Interface mutations in a nanobody directed at a Pseudomonas LytTR family regulator

The site considered here, on a LytTR family transcriptional regulator from Pseudomonas, poses a problem of mixed chemistry. Hydrophobic side chains lie beside lysines and glutamates, interspersed with exposed backbone. A binder must cover the nonpolar surface while leaving the charged and polar groups with either a partner or access to water.

The target sequence is: MRTIITAQLFGKKLSIPFSEITHFTSGDKYVSAHYPGGELLLDEALKRIEDEFGDYLTRTHRSALVKTHLIVHLVRHIASKRGEVQLEGVDELIPVSETCLRRITGVIESRRRLAA

The starting nanobody, a VHH of 119 residues, is: QVQLQESGGGLVQAGGSLRLSCAASGSTFTIDIMGWYRQAPGKLRELVAAIDDDGNTLYADSVKGRFTISRDNAKNTVYLQMNSLKAEDTAVYYCNAYHIVGGFVDGYWGQGTQVTVSS

In silico complex, binder last:
């Protein structure tokens, strides 16, 4: 498993420790590795990231993986049957698809039991 | 410490133009990469355009030919000229800046400026 994530932009090498990354999202051409100061644009599939780092990540959406230990709470939207998660240190709420809600609930419940 | 301030957002009719600016303060050195991202409601943030300190540019396919990124290195300021605006361009636009030290990136975000395109 990589401990340093490296991207290329304009022929420049941009590296960040995996420990600084809070979540990954996929767009049309790139997977973005998000950290407090920005995004690294990766030329690899979100599935590849999930396979390599899966012990540390939770999928919330077809286009989003989050650091599991950073999940603070889940906001549910009853009408749309979707939700959002708040990550520690991340201002932006991360979308949670309907199919992923049970997984996120399970993560939060497991943390509550361990905190006891 | 670098701080980014966006300006130039607002309401505009489809087919119109806006020019966004973002000034970086708190640095005496040229920032390596500056760019613009946007986030529409219910969508993930996406790259719009980026420019390095040599003037090399990158654009999202959805904006090519309509938007132009430029920068003034002496002022550490990046600009986004947005022409032929469409309703789909409605979003909050965020300025971003990267400084690279030893291959490691140190990055900064602005607060965002709203662009609304009415039909």
């Amino acid at each position: 498993m990589r401990t340093i994530i490296t991207a290329q932009l304009f022929g420049k090498k941009l590296s960040i420790p995996f420990s600084e990354i809070t979540h990954f999202t996929s767009g049309d051409k790139y997977v973005s590795a998000h950290y407090p100061g920005g995004e690294l644009l990766l030329d690899e599939a979100l599935k590849r990231i999930e396979d390599e780092f899966g012990d540390y990540l939770t999928r919330t959406h077809r286009s989003a993986l989050v650091k599991t230990h950073l999940i603070v709470h889940l906001v549910r939207h009853i009408a749309s049957k979707r939700g959002e998660v708040q990550l520690e240190g991340v201002d932006e709420l991360i979308p949670v698809s309907e199919t992923c809600l049970r997984r996120i609930t399970g993560v939060i419940e497991s943390r509550r039991r361990l905190a006891a | 410490q670098v701080q980014l301030q966006e300006s130039g957002g607002g309401l505009v009719q489809a087919g119109g133009s806006l020019r966004l600016s973002c000034a970086a303060s708190g640095s005496t050195f040229t920032i390596d990469i500056m760019g613009w991202y946007r986030q529409a409601p219910g969508k993930l943030r996406e790259l719009v355009a980026a420019i390095d300190d040599d003037g090399n540019t990158l654009y999202a396919d959805s904006v090519k030919g309509r938007f132009t990124i430029s920068r003034d290195n002496a002022k550490n300021t990046v600009y986004l000229q947005m022409n032929s605006l469409k309703a789909e361009d409605t979003a909050v636009y965020y300025c971003n800046a990267y400084h690279i030290v030893g291959g490691f990136v140190d990055g900064y975000w602005g607060q965002g400026t709203q662009v609304t395109v009415s039909s």

Numbering is sequential along each chain and follows no antibody scheme. All structures and binding outcomes are computational estimates, and none has been measured. Each round mutates the best design so far, termed the incumbent, and is compared with it.

In the starting model, the binder's CDR1 and CDR2 gather around target Phe10 and Lys12. CDR3 runs along the target strand containing Leu14 and Ser15 and also meets Tyr35 through Glu39, while framework residues reach target Thr25, Lys29, Glu39, Glu92 and Pro95.

Round 1 tests D32N in CDR1, which is expected to leave binding essentially unchanged. Binder Asp32 has no persistent target contact, and the neutral Asn32 only grazes target Lys12, so the charge probably contributes little in this setting. The starting design remains the incumbent.

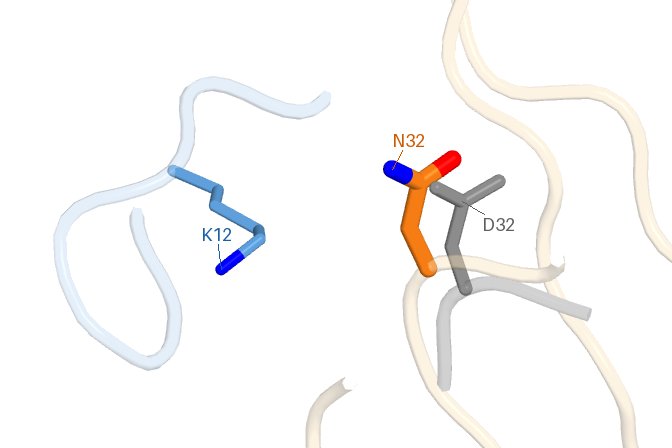
D32N is shown beside target Lys12, with the old side chain gray, the new one orange and the target blue. The close-ups each come from a single predicted structure, whose polar contacts are dashed; only those that persist from model to model count as bonds in the text.

Round 2 combines G103Y and V105I in CDR3, and the variant is predicted to bind less strongly than the incumbent. Binder Tyr103 keeps the backbone hydrogen bond to target Ser15. Ile105 still rests on target Leu14, but loses the valine's Ser15 bond and exchanges packing on Tyr35 for a hydrogen bond. Binder Phe104 also leaves target Ile4. The added bulk may displace the loop, and the pair is discarded.

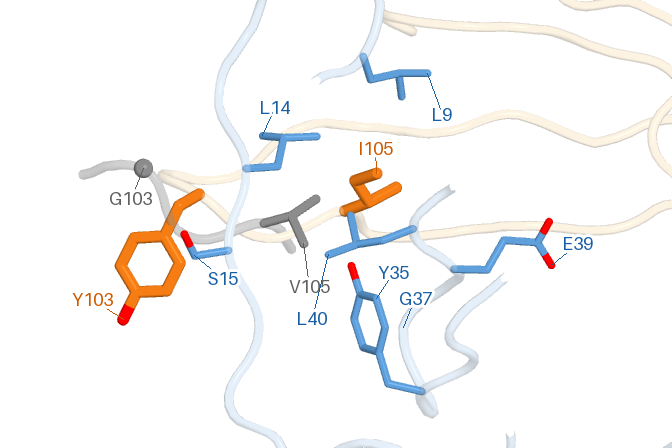
G103Y and V105I are shown with target Leu14, Ser15 and Tyr35.

Round 3 models N56G with T57R in CDR2, and binding appears about the same. Glycine gives up most of binder Asn56's packing on target Phe10, while position 57 stays marginal to that ring as either threonine or arginine. These peripheral contacts seem to tolerate change, but neither mutation is kept.

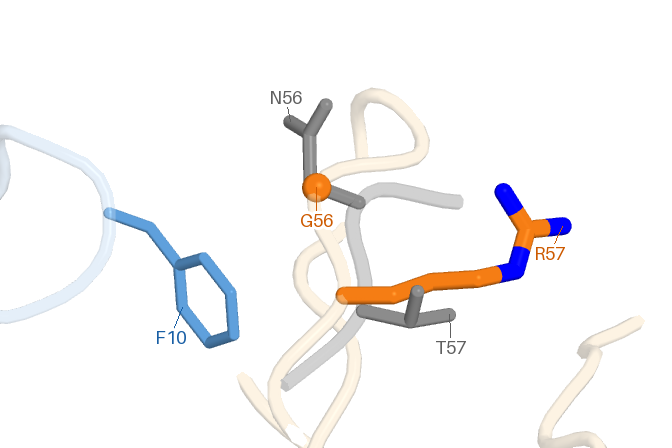
N56G and T57R are shown near target Phe10.

Round 4 pairs L58W in CDR2 with F104Y in CDR3, which is expected to weaken binding greatly. No reliable complex emerges. In the incumbent, binder Leu58 lies against target Phe10, and binder Phe104 against Ile4, Ser15 and Pro17. A large indole could crowd the first site, or a hydroxyl could disturb the second. Both are dropped.

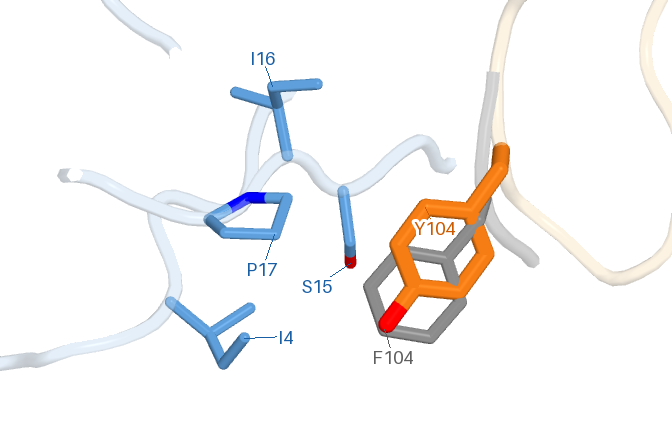
F104Y is shown with target Ile4, Ser15, Ile16 and Pro17.

In round 5, the single L58Y variant is predicted to bind less strongly and is not retained. The tyrosine still contacts target Phe10, but binder Leu44 loses target Pro95, and binder Arg45 loses its salt bridge to Glu92. Accommodating the ring may shift the framework.

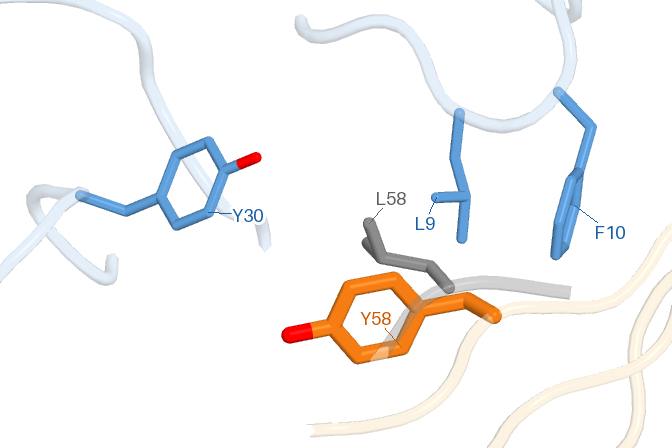
L58Y is shown with target Leu9, Phe10 and Tyr30.

Round 6 models D52E with N56W in CDR2, and the pair appears to impair binding severely. Both original residues touch target Phe10, and binder Asp52 also pairs with target Lys12. The variant cannot be placed with confidence, so crowding by the larger side chains is only a possibility. The incumbent stands.

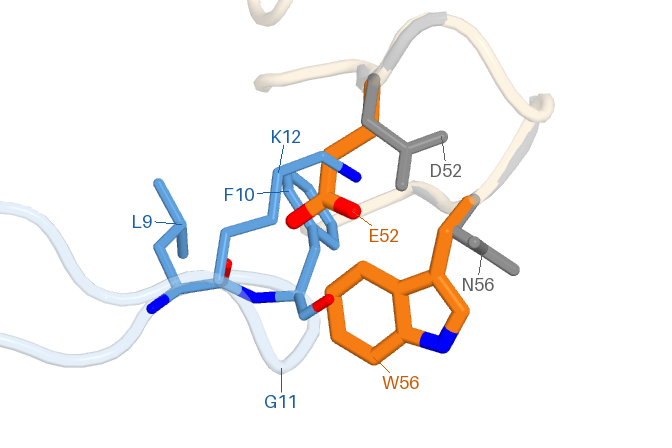
D52E and N56W are laid onto the earlier design's pose near target Phe10 and Lys12.

Round 7 introduces I51R and D52G in CDR2, which together are expected to strengthen binding. Position 51 hardly reaches target Phe10 before or after. Glycine removes binder Asp52's packing on Phe10 and its salt bridge to Lys12, and binder Asp32 now pairs with that lysine. Removing a carboxylate from beside an aromatic ring may help, although neither mutation is tested alone. This variant becomes the incumbent.

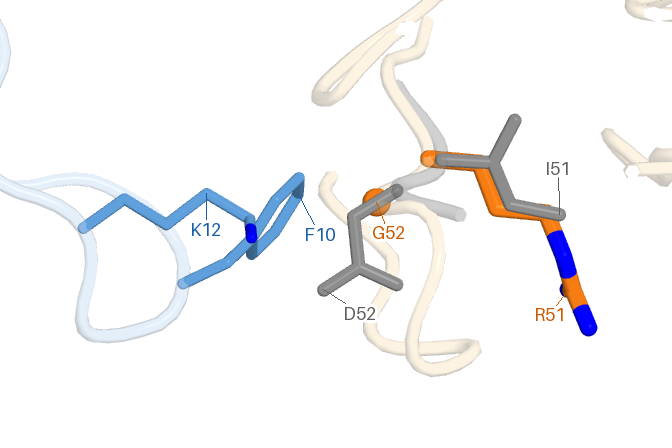
I51R and D52G are shown with target Phe10 and Lys12.

In round 8, the variant with G52D and L58Y is predicted to bind far less strongly. The restored binder Asp52 regains target Phe10 and Lys12, while binder Asp32 loses the lysine. Tyr58 contacts target Phe10 as leucine does. Since L58Y is already unfavorable alone, the reversion's share is uncertain. Gly52 and Leu58 stay.

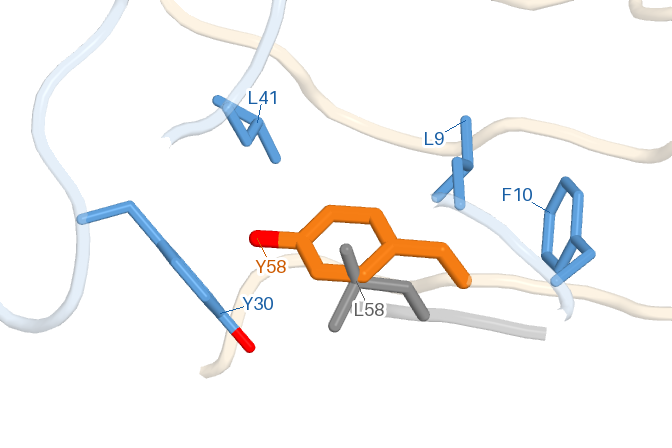
L58Y is shown with target Leu9, Phe10, Tyr30 and Leu41.

Round 9 models I33F in CDR1 with A50D in CDR2, which appears to impair binding severely and yields no dependable pose. In the incumbent, binder Ile33 nestles among target Leu9, Phe10, Lys12 and Leu14, and binder Ala50 sits against Phe10. Either a bulky ring or a poorly solvated charge could disrupt this cluster. Neither is kept.

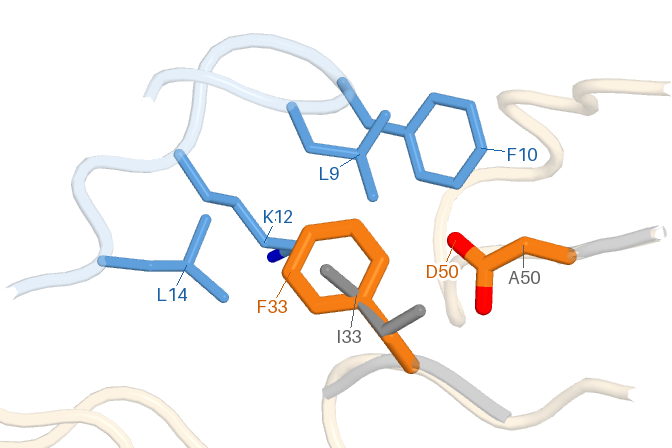
I33F and A50D are laid onto the earlier design's pose with target Leu9, Phe10, Lys12 and Leu14.

Round 10 combines L58Y with F104N, which is expected to weaken binding greatly. The binding geometry is unresolved. Alongside the unfavorable tyrosine, a small amide replaces the binder ring that covers target Ile4 and Pro17, plausibly leaving that surface exposed. The variant is discarded.

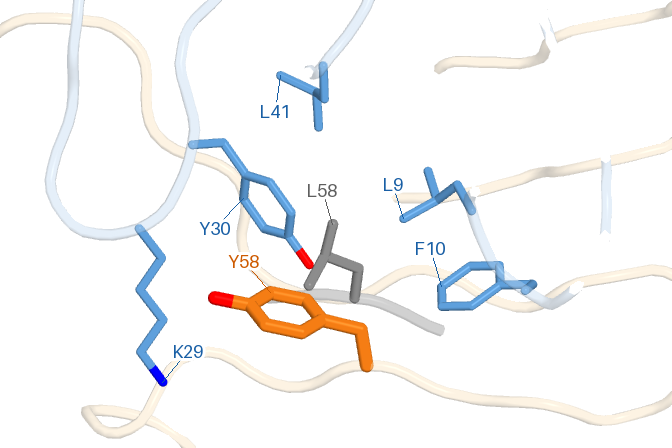
L58Y is shown amid target Leu9, Phe10, Lys29, Tyr30 and Leu41.

In round 11, the L58I variant is predicted to bind less strongly than the incumbent. Isoleucine keeps target Phe10 and adds Leu9, so the contacts do not explain the decline. Side-chain shape may matter here as well as hydrophobicity, and Leu58 is retained.

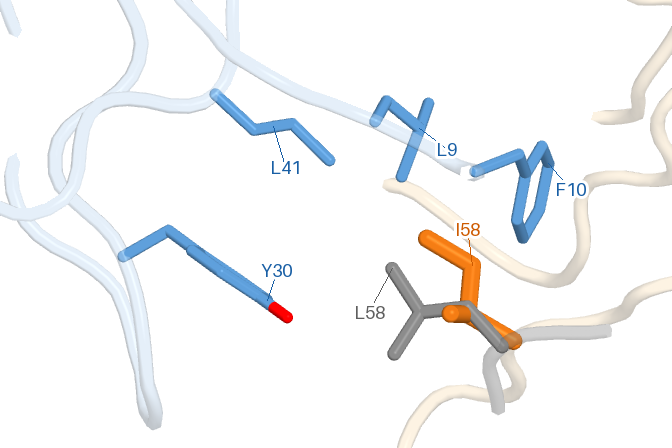
L58I is shown with target Leu9, Phe10, Tyr30 and Leu41.

Round 12 models I33L in CDR1 with I100L in CDR3, and binding appears impaired. Binder Leu33 still meets target Leu9, Phe10, Lys12 and Leu14, and binder Leu100 still meets Lys12 and Leu14. With the partners unchanged, no cause is evident, though moving the branch point could loosen the fit. Both isoleucines stay.

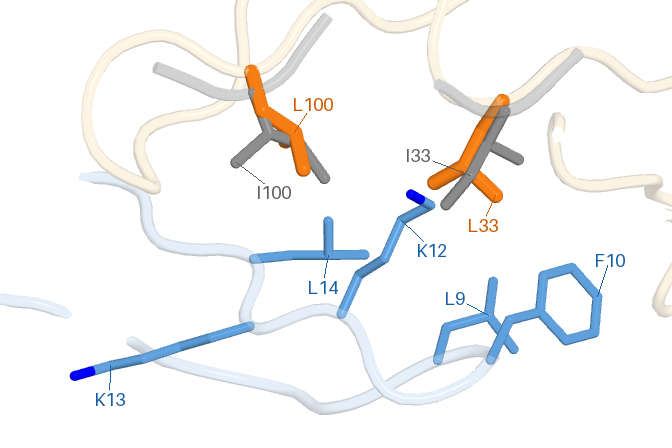
I33L and I100L are shown with target Leu9, Phe10, Lys12 and Leu14.

Round 13 tests I100E with F104T in CDR3, which is expected to weaken binding greatly. Binder Glu100 loses the isoleucine's packing on target Lys12 and Leu14 and forms no salt bridge in return. Thr104 merely brushes target Ser15, and binder Val105 loses its backbone bond there. Polar replacements appear unable to hold the loop on this strand, and both are dropped.

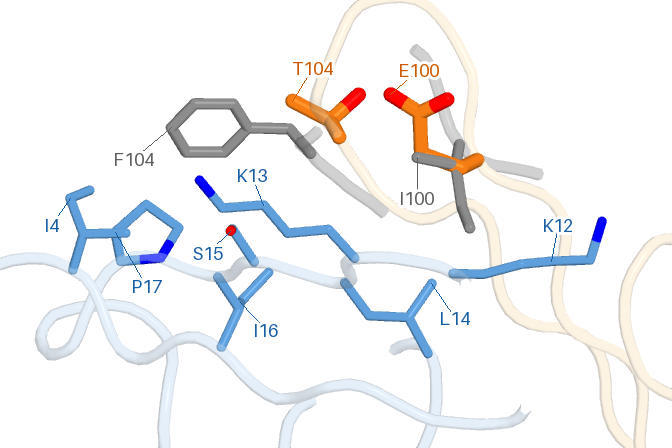
I100E and F104T are shown with target Ile4 and the stretch from Lys12 to Pro17.

In round 14, the variant with N56L and F104V is predicted to bind far less strongly, and no credible pose is found. Leucine alters a binder contact with target Phe10, while valine, though nonpolar, may be too short to span target Ile4 and Pro17. The effects cannot be separated, and the incumbent is kept.

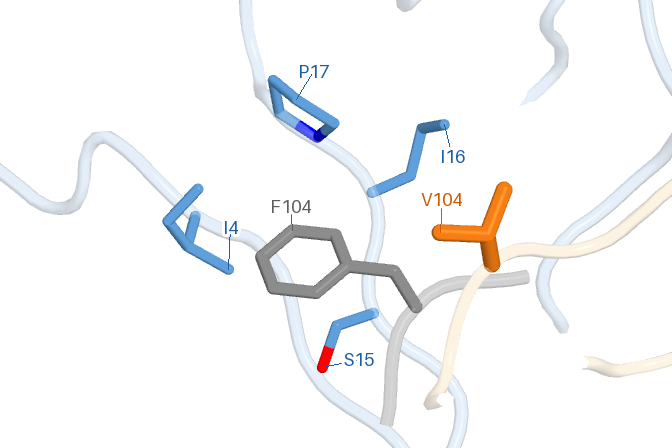
F104V is shown with target Ile4, Ser15, Ile16 and Pro17.

Round 15 models F104H with G107S in CDR3, which appears to impair binding severely. The more polar histidine ring loses target Ile4 and Pro17 and scarcely meets Ser15. Binder Ser107 gains a backbone hydrogen bond to target Gly37, but binder Val105 loses its bond to Ser15. The exchange seems a poor one and is not carried forward.

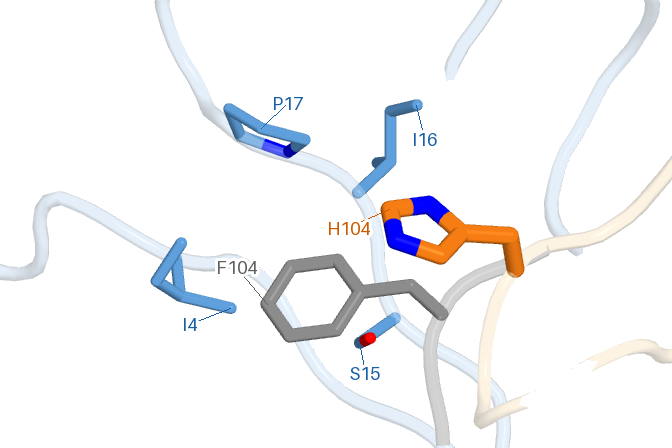
F104H is shown with target Ile4, Ser15, Ile16 and Pro17.

Round 16 tests Y98L in CDR3, which is expected to strengthen binding. The tyrosine lies on target Gly38 and hydrogen-bonds to the Glu39 backbone, whereas leucine only skims Tyr35, Gly37 and Gly38. Binder Val105, however, gains packing on target Ile16. The smaller side chain may let the loop settle more closely, and this variant becomes the incumbent.

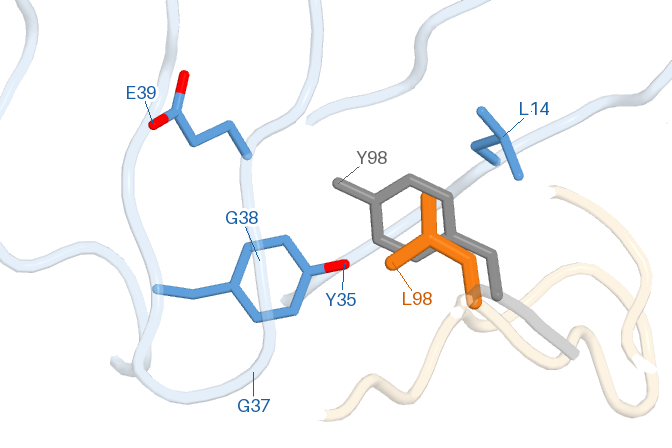
Y98L is shown with target Leu14, Tyr35, Gly37, Gly38 and Glu39.

In round 17, the G107H variant is predicted to bind far less strongly. Histidine adds packing on target Pro36 and Gly37, where glycine makes little contact. However, binder Gly103 and Val105 both lose their backbone bonds to target Ser15, and Val105 leaves Tyr35. The side chain probably levers CDR3 off the strand, so Gly107 stays.

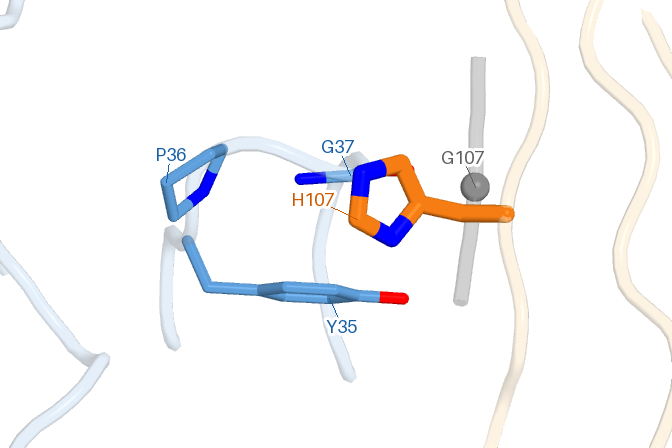
G107H is shown with target Tyr35, Pro36 and Gly37.

Round 18 models L98G, which appears to impair binding severely and leaves the complex poorly defined. Although binder Leu98 touches target Tyr35, Gly37 and Gly38 only lightly, it may fill space or support CDR3. Taken with Y98L, this suggests a preference for intermediate size, and leucine is retained.

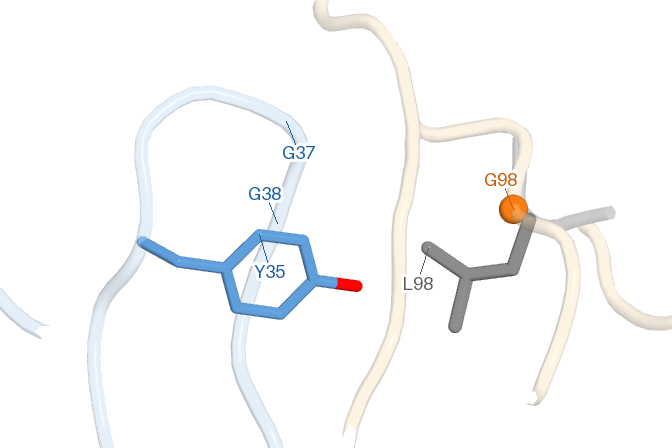
L98G is laid onto the earlier design's pose near target Tyr35, Gly37 and Gly38.

Round 19 pairs D32Y in CDR1 with Y108S in CDR3, which is expected to strengthen binding. Binder Tyr32 packs on target Lys12 without the aspartate's salt bridge, and Ser108 preserves the backbone bond to target Gly37. Binder Leu98 gains target Leu14 and Phe104 gains Ile16, while Ile33 and Ile100 lose some packing. A closer seating of CDR3 may be responsible, though neither mutation can be credited alone. Both are carried forward.

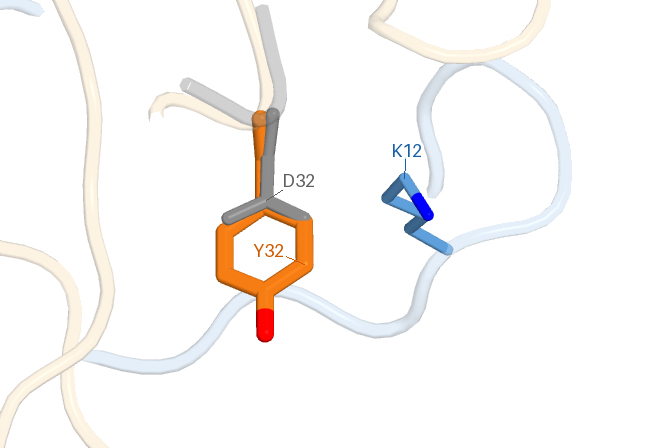
D32Y is shown with target Lys12.

This variant is the best overall. It carries D32Y, I51R, D52G, Y98L and Y108S, has a confidently modeled interface, and is predicted to bind far more strongly than the starting nanobody.

Its sequence is: QVQLQESGGGLVQAGGSLRLSCAASGSTFTIYIMGWYRQAPGKLRELVAARGDDGNTLYADSVKGRFTISRDNAKNTVYLQMNSLKAEDTAVYYCNALHIVGGFVDGSWGQGTQVTVSS

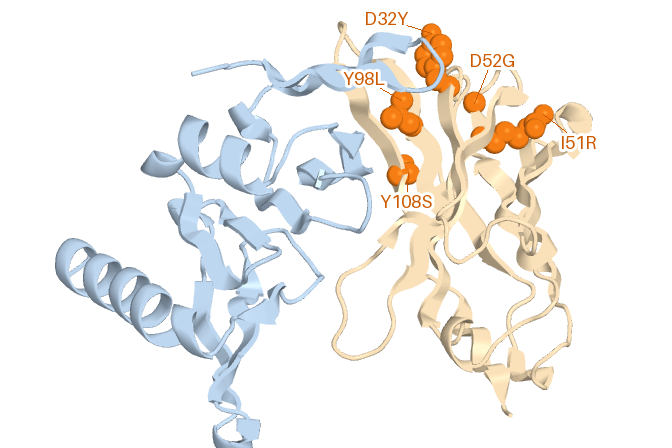
The final complex is shown with the target pale blue, the binder pale orange and the side chains that differ from the start as orange spheres.

The predictions favor a binder whose CDR3 lies closely along the target strand. Binder Val105 pairs with the Ser15 backbone and covers target Leu14, Ile16 and Tyr35, while binder Phe104 spreads a nonpolar ring over target Ile4, Ile16 and Pro17. Every variant replacing Phe104 fares far worse, although each also carries another mutation. Position 98 favors leucine over tyrosine or glycine, and position 107 is best left as glycine.

Around target Phe10, the models favor compact side chains on the binder: Ile33, Ala50, Leu58 and, in the company of Arg51, Gly52. Target Lys12 is met by binder Tyr32 and Asp53. Binder Ser108 and Trp109 engage the target backbone around Gly37, and the framework pairs binder Arg45 with target Glu39 and binder Asp61 with target Lys29.

The predictions argue against added bulk at binder positions 58 and 107, and less directly against polar replacements within the hydrophobic contacts. Even exchanges between leucine and isoleucine can carry a cost, and a new local contact appears to be worth little if it comes at the expense of the backbone pairing with target Ser15.